The target was an IrrE N-terminal-like domain-containing protein from Pakpunavirus.

Target sequence: MYFSRDADVKYADTFSVKLFIGGDISVVKQTCREFCMEKGLCVTVDPTTFIYTGGEEQGAVIGFINYPRFPAEASHLQSLAEELGHMLMNRCFQKSFTVQGPYTTSYHSRITE

Starting nanobody, numbered sequentially along the chain: QVQLQESGGGLVQAGGSLRLSCAASGTSYRIDTMGWYRQAPGKERELVASITRGGSTFYADSVKGRFTISRDNAKNTVYLQMNSLKPEDTAVYYCAVGLDRRSFPGFLDVYWGQGTQVTVSS

Modelled complex:
Amino acid sequence: MYFSRDADVKYADTFSVKLFIGGDISVVKQTCREFCMEKGLCVTVDPTTFIYTGGEEQGAVIGFINYPRFPAEASHLQSLAEELGHMLMNRCFQKSFTVQGPYTTSYHSRITE
Amino acid sequence: QVQLQESGGGLVQAGGSLRLSCAASGTSYRIDTMGWYRQAPGKERELVASITRGGSTFYADSVKGRFTISRDNAKNTVYLQMNSLKPEDTAVYYCAVGLDRRSFPGFLDVYWGQGTQVTVSS
Repeated sequence: MYFSRDADVKYADTFSVKLFIGGDISVVKQTCREFCMEKGLCVTVDPTTFIYTGGEEQGAVIGFINYPRFPAEASHLQSLAEELGHMLMNRCFQKSFTVQGPYTTSYHSRITE
Repeated sequence: QVQLQESGGGLVQAGGSLRLSCAASGTSYRIDTMGWYRQAPGKERELVASITRGGSTFYADSVKGRFTISRDNAKNTVYLQMNSLKPEDTAVYYCAVGLDRRSFPGFLDVYWGQGTQVTVSS
């Protein structure tokens, strides 16, 4: 028998939300640790480089997966991503972040001060 | 190259006060956010306080009511008044500034000072 009868496979709808922000990866990771401790969730943190006309910036992609062990509505993951995005803007000295949801992508910025 | 000149650190007894200063120079880019991070031995670097060009402030919960951040936009200088200091405030304090390059809105290029030691004895 190649599979254990004790194997438990759980399913959920496939979608994800990704949060894109500039900043120092160590600050991003520490902020995510605090956020996940408070909320009770798991996120992925991937360093990335934003490359554009005339420049580049270091930052991160934070992934919110619809985990079958903790299934959620897409709107709930979107709301969590937005909350974390605002926290990261403050912690990373940034003016904006982008949330890529399953159907739409939203740009969030503070008003020019 | 932007240059950050930090001053005001040192050794102080618990309950005392220190005032940190950080002057930014050497750039034509607009300086938006300025602030202070700290790192104690064996801990991650954390934001202590920040202030935007428009004057909006943020404080870590551990320093609220004891620390006050301010800035002088004409001098590109940020100040951190630290009152009622505790041994737990002992750390290297790093000035940080975010430069608005305007070539891609929404990003700030963040530069760090070399850090200044603050030691609070009990």

Every structure and binding outcome here was predicted by computer, and none was measured.

In the first round, the predicted affinity of the p.Thr33Trp variant was on par with the starting design, which remained the reference. In CDR1, Thr33 had rested against the target's Phe93 and hydrogen-bonded to its Arg110. Tryptophan gave up that bond but spread across target Met89, Phe93 and Gln94, while binder Leu47 lost touch with Phe93. The gains and losses apparently cancelled.

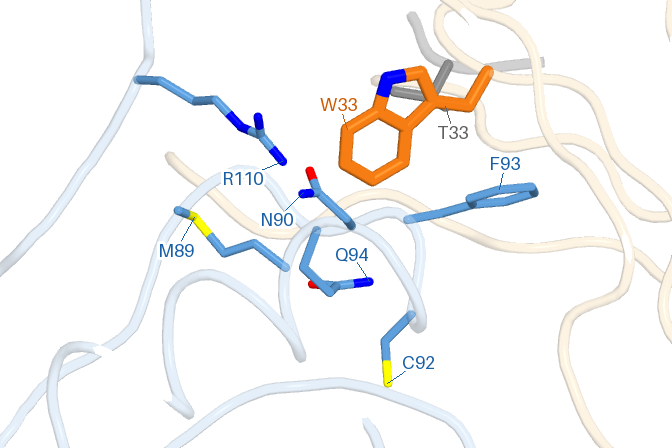
The p.Thr33Trp site near target Met89, Phe93, Gln94 and Arg110, with the old side chain gray, the new one orange and target residues blue. Each close-up shows one of several predicted models, with close polar atoms joined by dashes; only those that persist from model to model count as bonds in the text.

Round two, p.Phe104Ala in CDR3, left the computed stability of the complex about the same, and the reference stood. Alanine still touched the target's Tyr52, as phenylalanine had, so the ring seemed to contribute little.

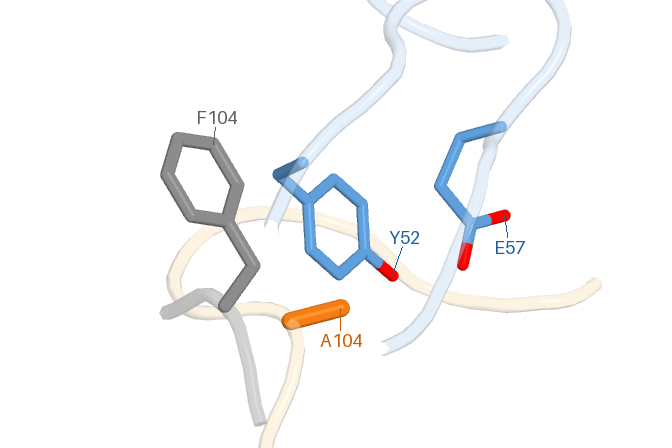
The p.Phe104Ala substitution beside target Tyr52 and Glu57.

Under p.Ala96Phe, the modelled interface became far weaker. Ala96, at the base of CDR3, had sat against the target's Phe93, and the variant could not be placed reliably on the target. A second ring probably had no room where a methyl group had fitted.

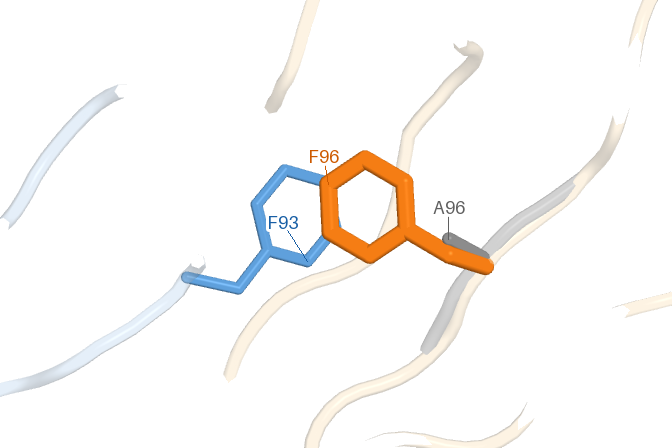
The p.Ala96Phe variant laid onto the earlier design's pose, with target Phe93.

After p.Asp32Gly, the binder showed a large loss in predicted affinity. This CDR1 aspartate had formed a salt bridge with the target's Arg110, and with glycine no convincing complex emerged. Removing the charge, loosening the loop, or both could have been responsible.

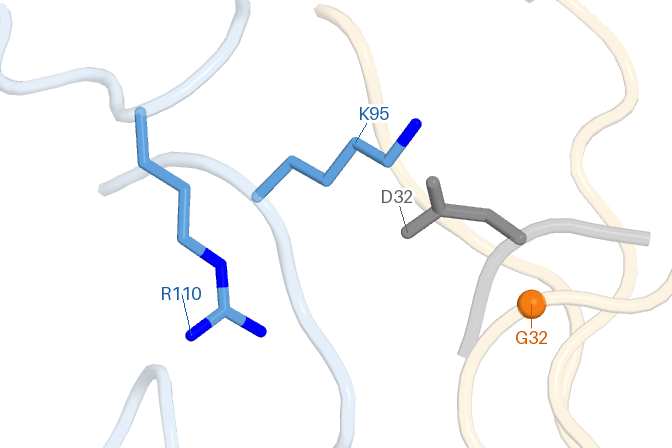
The p.Asp32Gly substitution with target Lys95 and Arg110.

In round five, the p.Thr33His form was predicted to grip the target more tightly, and it became the reference. Histidine kept the contact with target Phe93 but dropped the hydrogen bond to Arg110, and binder Thr52 lost its bond to target Glu113. Imidazole can sit well against an aromatic ring, but the contacts alone did not explain the gain.

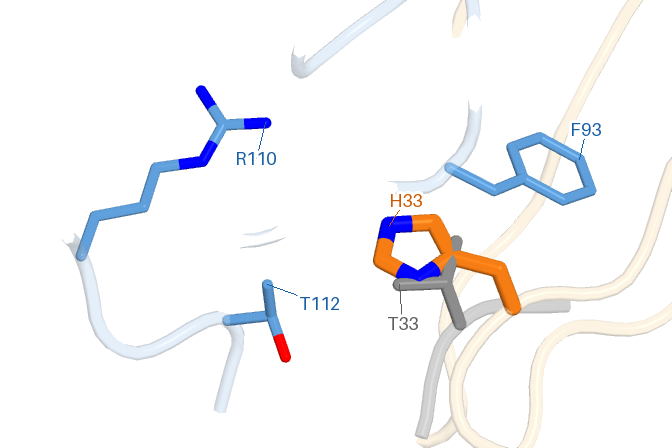
The p.Thr33His substitution among target Phe93, Arg110 and Thr112.

In silico, the affinity of the p.Gly106Leu variant fell far below the reference. The backbone of this CDR3 glycine had hydrogen-bonded to Ser96, on a target strand, and leucine left no dependable binding pose. Glycine allows backbone angles that other residues resist, so the loop as it stood may have been unable to accommodate leucine.

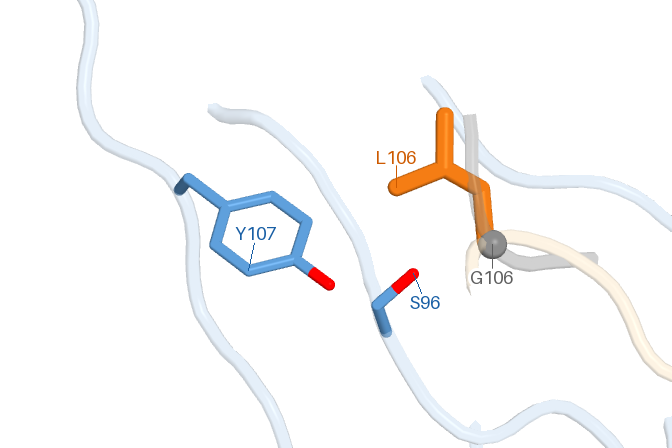
The p.Gly106Leu substitution near target Ser96 and Tyr107.

Round seven combined p.Pro105Arg with p.Gly106Leu. The pair stabilized the modelled complex and became the reference. Where proline had leaned on target Tyr52, arginine formed a salt bridge with Glu57. Leu106 lay against target Phe50 and Tyr52, and its backbone bonded to Glu57 instead of Ser96. Binder Phe107 added contacts with Ile21 and Gln94 and its own backbone bond to Glu57.

The same leucine had thus fared very differently beside a new neighbour. Replacing the rigid proline plausibly let the loop resettle, although the arginine was never tested alone.

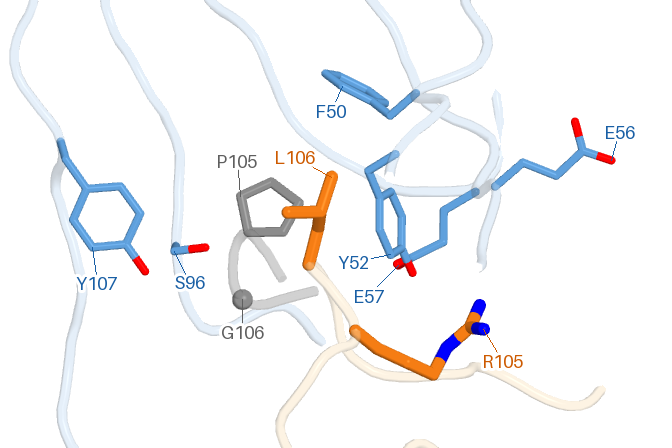
The p.Pro105Arg and p.Gly106Leu substitutions with target Phe50, Tyr52, Glu57 and Ser96.

With p.Arg102Pro and p.Phe107Trp together, the predicted interface became much weaker. In CDR3, Arg102 had made no lasting target contact, whereas Phe107 had nestled among the target's Ile21, Gly22, Phe50, Glu57 and Gln94. The variant found no credible pose. Proline might have distorted the loop or tryptophan crowded the site, and this round could not separate them.

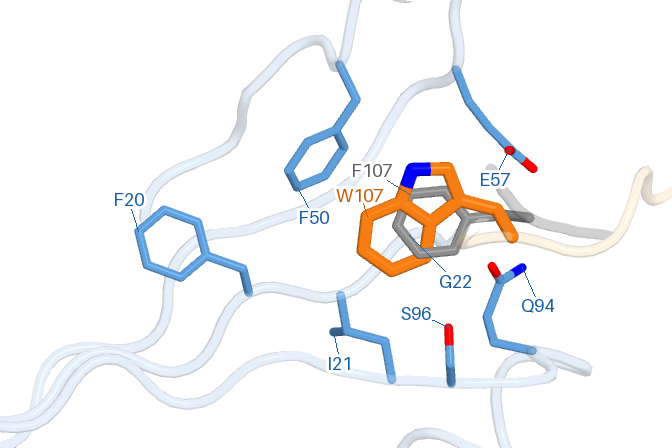
The p.Phe107Trp substitution among target Ile21, Gly22, Phe50, Glu57 and Gln94.

After p.Val97Leu, computed affinity roughly matched the reference, which was retained. Both side chains at this CDR3 position only grazed the target's Phe93. Binder Leu106 gained a backbone hydrogen bond to target Tyr52, without evident benefit.

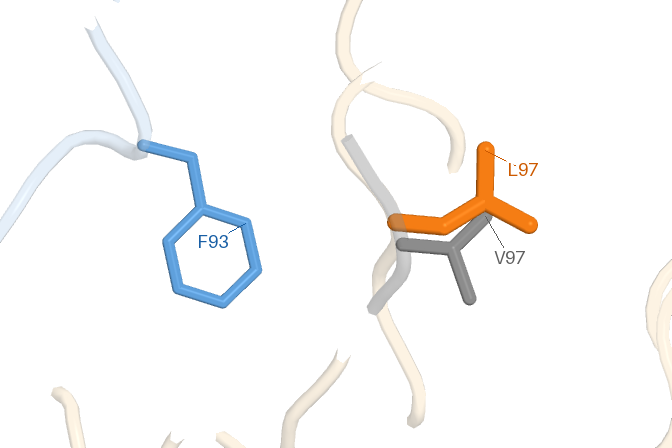
The p.Val97Leu substitution near target Phe93.

In round ten, the p.Leu106Val form was expected to hold the target less tightly. Valine lost leucine's packing on target Phe50 and Tyr52, and its backbone bonded to Ser96 rather than Glu57. The Arg105 salt bridge and the Phe107 backbone bond to target Glu57 disappeared too. A shorter, beta-branched side chain seemed unable to support the loop's new arrangement.

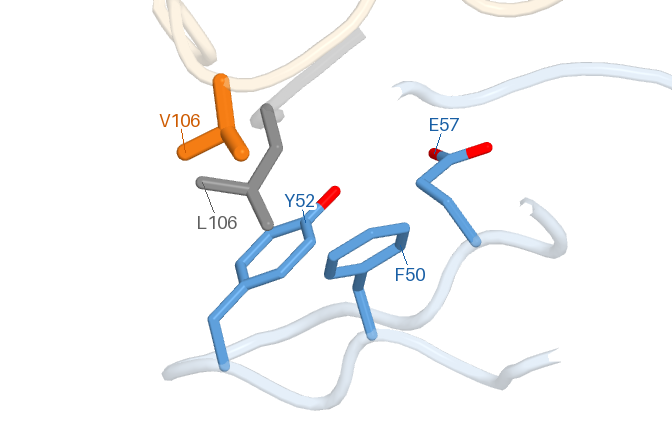
The p.Leu106Val substitution with target Phe50, Tyr52 and Glu57.

The variant carrying p.Ala96Gly and p.Phe107Val declined sharply in predicted affinity, and no trustworthy complex was obtained. Ala96 had only brushed target Phe93 in the reference, while Phe107 filled the site around target Ile21, Gly22 and Phe50. Shrinking that ring was the likelier cause, though glycine could also have unsettled the base of CDR3.

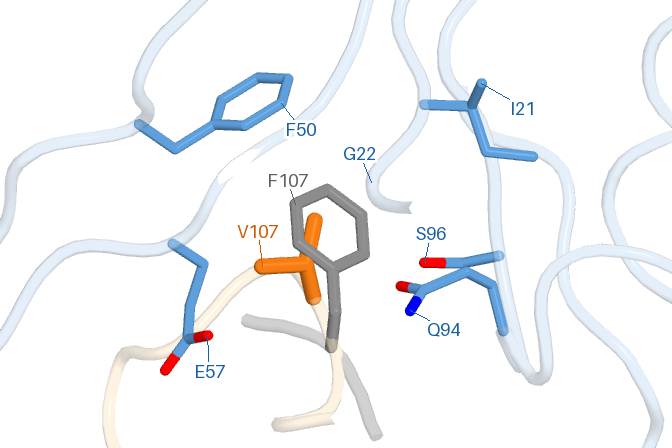
The p.Phe107Val substitution with target Ile21, Gly22, Phe50 and Gln94.

Round twelve, p.Thr52Asn in CDR2, destabilized the computed complex. Threonine had been in marginal contact with target Glu113, and asparagine was equally marginal with Arg110. Elsewhere, binder Glu44 came away from target Gln30, and Leu108 stopped packing against Gln94. That hinted at a shift of the whole binder, but the local contacts offered little explanation.

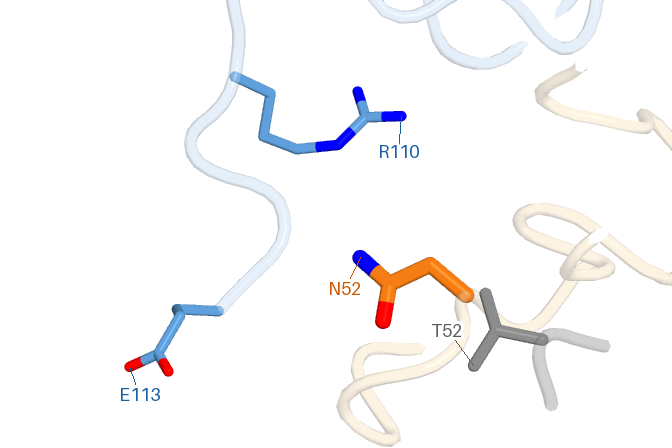
The p.Thr52Asn substitution near target Arg110 and Glu113.

Under p.Gly54Val and p.Ser56Tyr, both in CDR2, the modelled interface weakened greatly. Position 54 traded a glancing contact with target Glu113 for one with Thr112, and neither serine nor tyrosine at 56 engaged the target consistently. Binder Arg30 gained a salt bridge to Glu113, but framework Glu44 lost its hold on target Ser26 and Lys29. The added bulk may have displaced the binder, with neither substitution singled out.

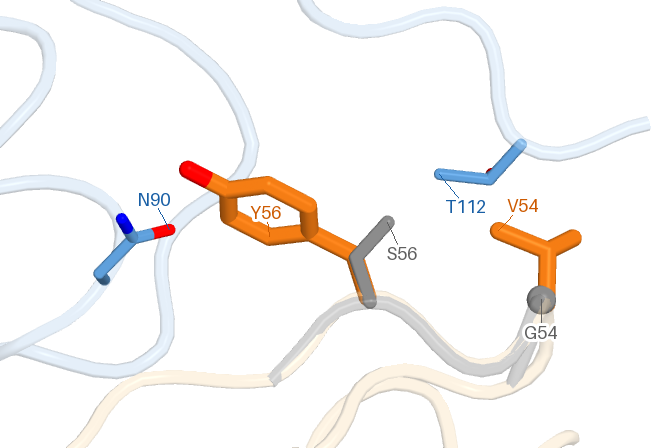
The p.Gly54Val and p.Ser56Tyr substitutions with target Asn90 and Thr112, the old binder laid onto the new pose.

After p.Asp100Glu, the binder was level with the reference in predicted affinity, and the substitution was not kept. The CDR3 aspartate had by then only skimmed the target's Lys95, and the longer glutamate found no stable partner. There was apparently little to lose here.

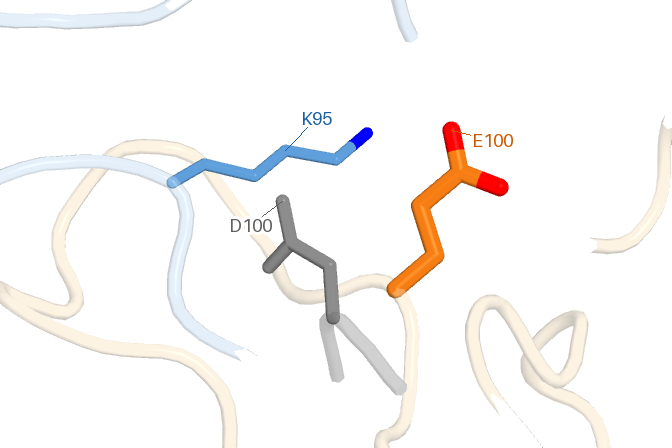
The p.Asp100Glu substitution near target Lys95.

In round fifteen, the p.Phe107Glu form was predicted to grip far less tightly. Glutamate abandoned the ring's site and hydrogen-bonded instead to target Ser96 and the backbone of Lys95. Binder Arg105 and Leu106 also lost their packing against target Glu57 and Phe50, respectively. A carboxylate was presumably ill suited to a partly hydrophobic site bordered by another glutamate, and Phe107 appeared to anchor its neighbours as well.

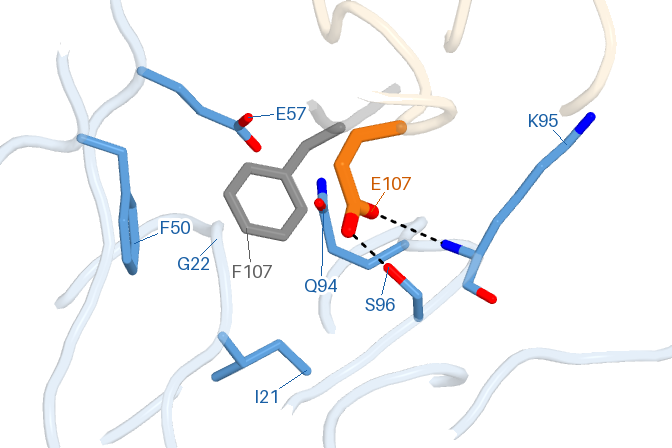
The p.Phe107Glu substitution with target Phe50, Glu57, Lys95 and Ser96.

In silico, the affinity of the p.Phe58Asp variant improved, making it the reference. This CDR2 phenylalanine had lain against Arg91, on a target helix. Aspartate touched both Asn90 and Arg91 and formed a salt bridge with the arginine, a charge match that plausibly drove the gain. Binder His33 also reached target Gln94 and the Met89 backbone, and Asp32 met Lys95, although Glu44 lost contacts with Ser26, Lys29 and Gln30.

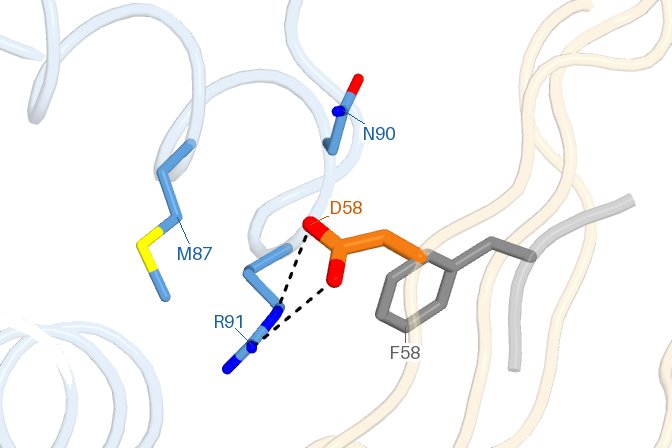
The p.Phe58Asp substitution beside target Met87, Asn90 and Arg91.

Round seventeen paired p.Asp58Asn with p.Phe107Trp and destabilized the predicted complex. Neutral asparagine lost the salt bridge to target Arg91 and scarcely reached Asn90, while binder His33 let go of Met89 and Gln94. Tryptophan kept phenylalanine's contacts and added target Phe20 and Phe97. The larger ring could therefore be accommodated, which cast suspicion on the lost charge here and on the proline in round eight, without proving either.

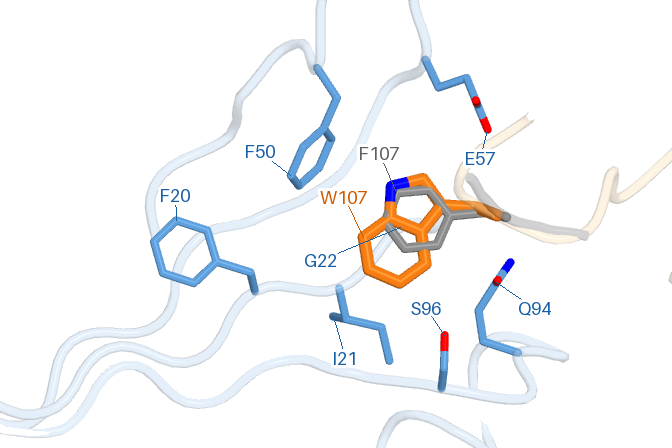
The p.Phe107Trp substitution with target Phe20, Ile21, Gly22, Phe50 and Glu57.

With p.Tyr59Met and p.Arg105Met, the computed interface became far weaker. In CDR2, Tyr59 had made a backbone hydrogen bond to target Arg91, and methionine there made no persistent contact. Met105 rested on target Tyr52, giving up arginine's salt bridge with Glu57. Binder His33 again lost Met89 and Gln94. Since polar links had gone at both substituted sites, neither substitution could take the blame alone.

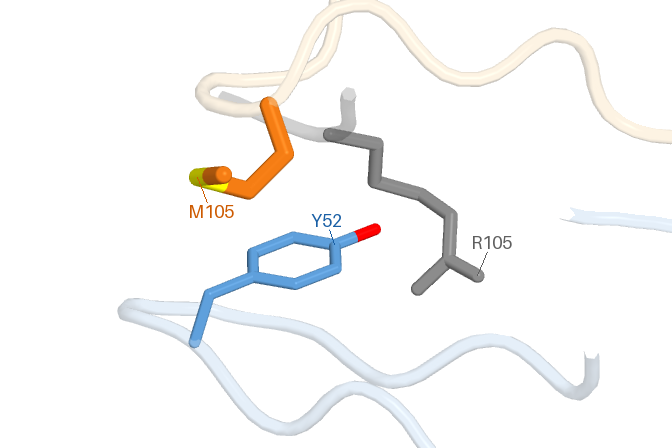
The p.Arg105Met substitution near target Tyr52, the old binder laid onto the new pose.

After p.His33Lys and p.Leu108Ile, the binder gained predicted affinity and became the reference. Lysine stayed against target Phe93, but lost histidine's contact with Gln94 and its hydrogen bonds to Met89 and Arg110, and put a positive charge near that arginine. In CDR3, isoleucine preserved leucine's backbone bond to target Gln94 and its contact with Lys95, and added packing against Gln94. Binder Glu44 regained Ser26, Lys29 and Gln30 contacts while losing salt bridges to Lys29 and Arg33. Better packing may have outweighed the losses, but the two substitutions were never separated.

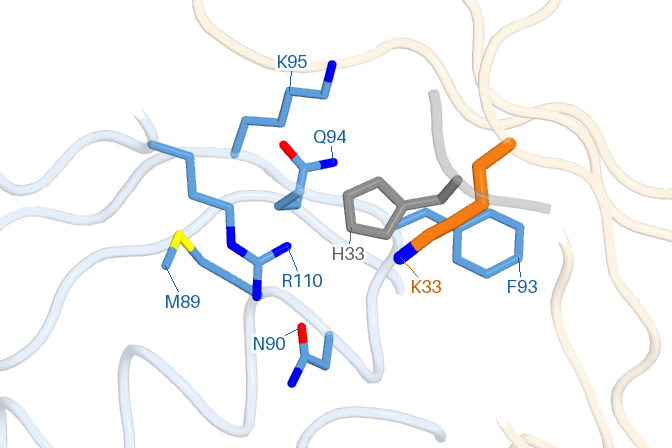
The p.His33Lys substitution with target Met89, Phe93, Gln94 and Arg110.

That design was the best overall, with a confidently modelled interface and far better predicted binding than the start. It differed from the start by p.Thr33Lys, p.Phe58Asp, p.Pro105Arg, p.Gly106Leu and p.Leu108Ile.

Final sequence: QVQLQESGGGLVQAGGSLRLSCAASGTSYRIDKMGWYRQAPGKERELVASITRGGSTDYADSVKGRFTISRDNAKNTVYLQMNSLKPEDTAVYYCAVGLDRRSFRLFIDVYWGQGTQVTVSS

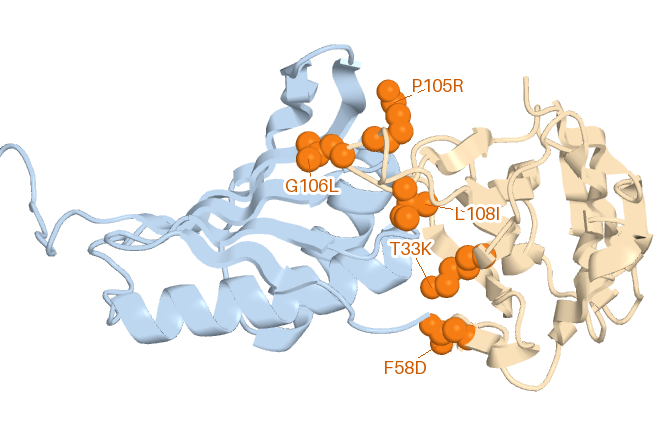
The whole final complex, with the target pale blue, the binder pale orange and the side chains that differ from the start as orange spheres.

Taken together, the predictions favored a CDR3 fitted closely against the target's strands. They called for an aromatic anchor at binder position 107, phenylalanine in the best design, among target Ile21, Gly22 and Phe50. Beside it, they preferred leucine at 106 on target Phe50 and Tyr52, paired with arginine at 105 facing Glu57. Backbone hydrogen bonds to Glu57 and Gln94 secured this stretch.

The other focus was the target's Phe93, surrounded by binder Lys33, Tyr37, Leu47, Ser50 and Val110, with position 33 accepting varied side chains and nearby position 96 best left as alanine. The predictions also favored aspartate at binder position 32, near target Arg110 or Lys95, and at 58, near Arg91, although the latter's salt bridge was not evident in the final model. Framework Glu44 and Arg45 extended the interface onto the target helix around Ser26.

What the predictions argued against was bulk at binder position 96, glycine at 32, asparagine at 52, an acid at 107, and valine at 106 or leucine there with proline before it. More tentatively, because they were tested only in pairs, they disfavored a small side chain at 107, proline at 102, added bulk at 54 and 56, and neutral replacements for Asp58 and Arg105.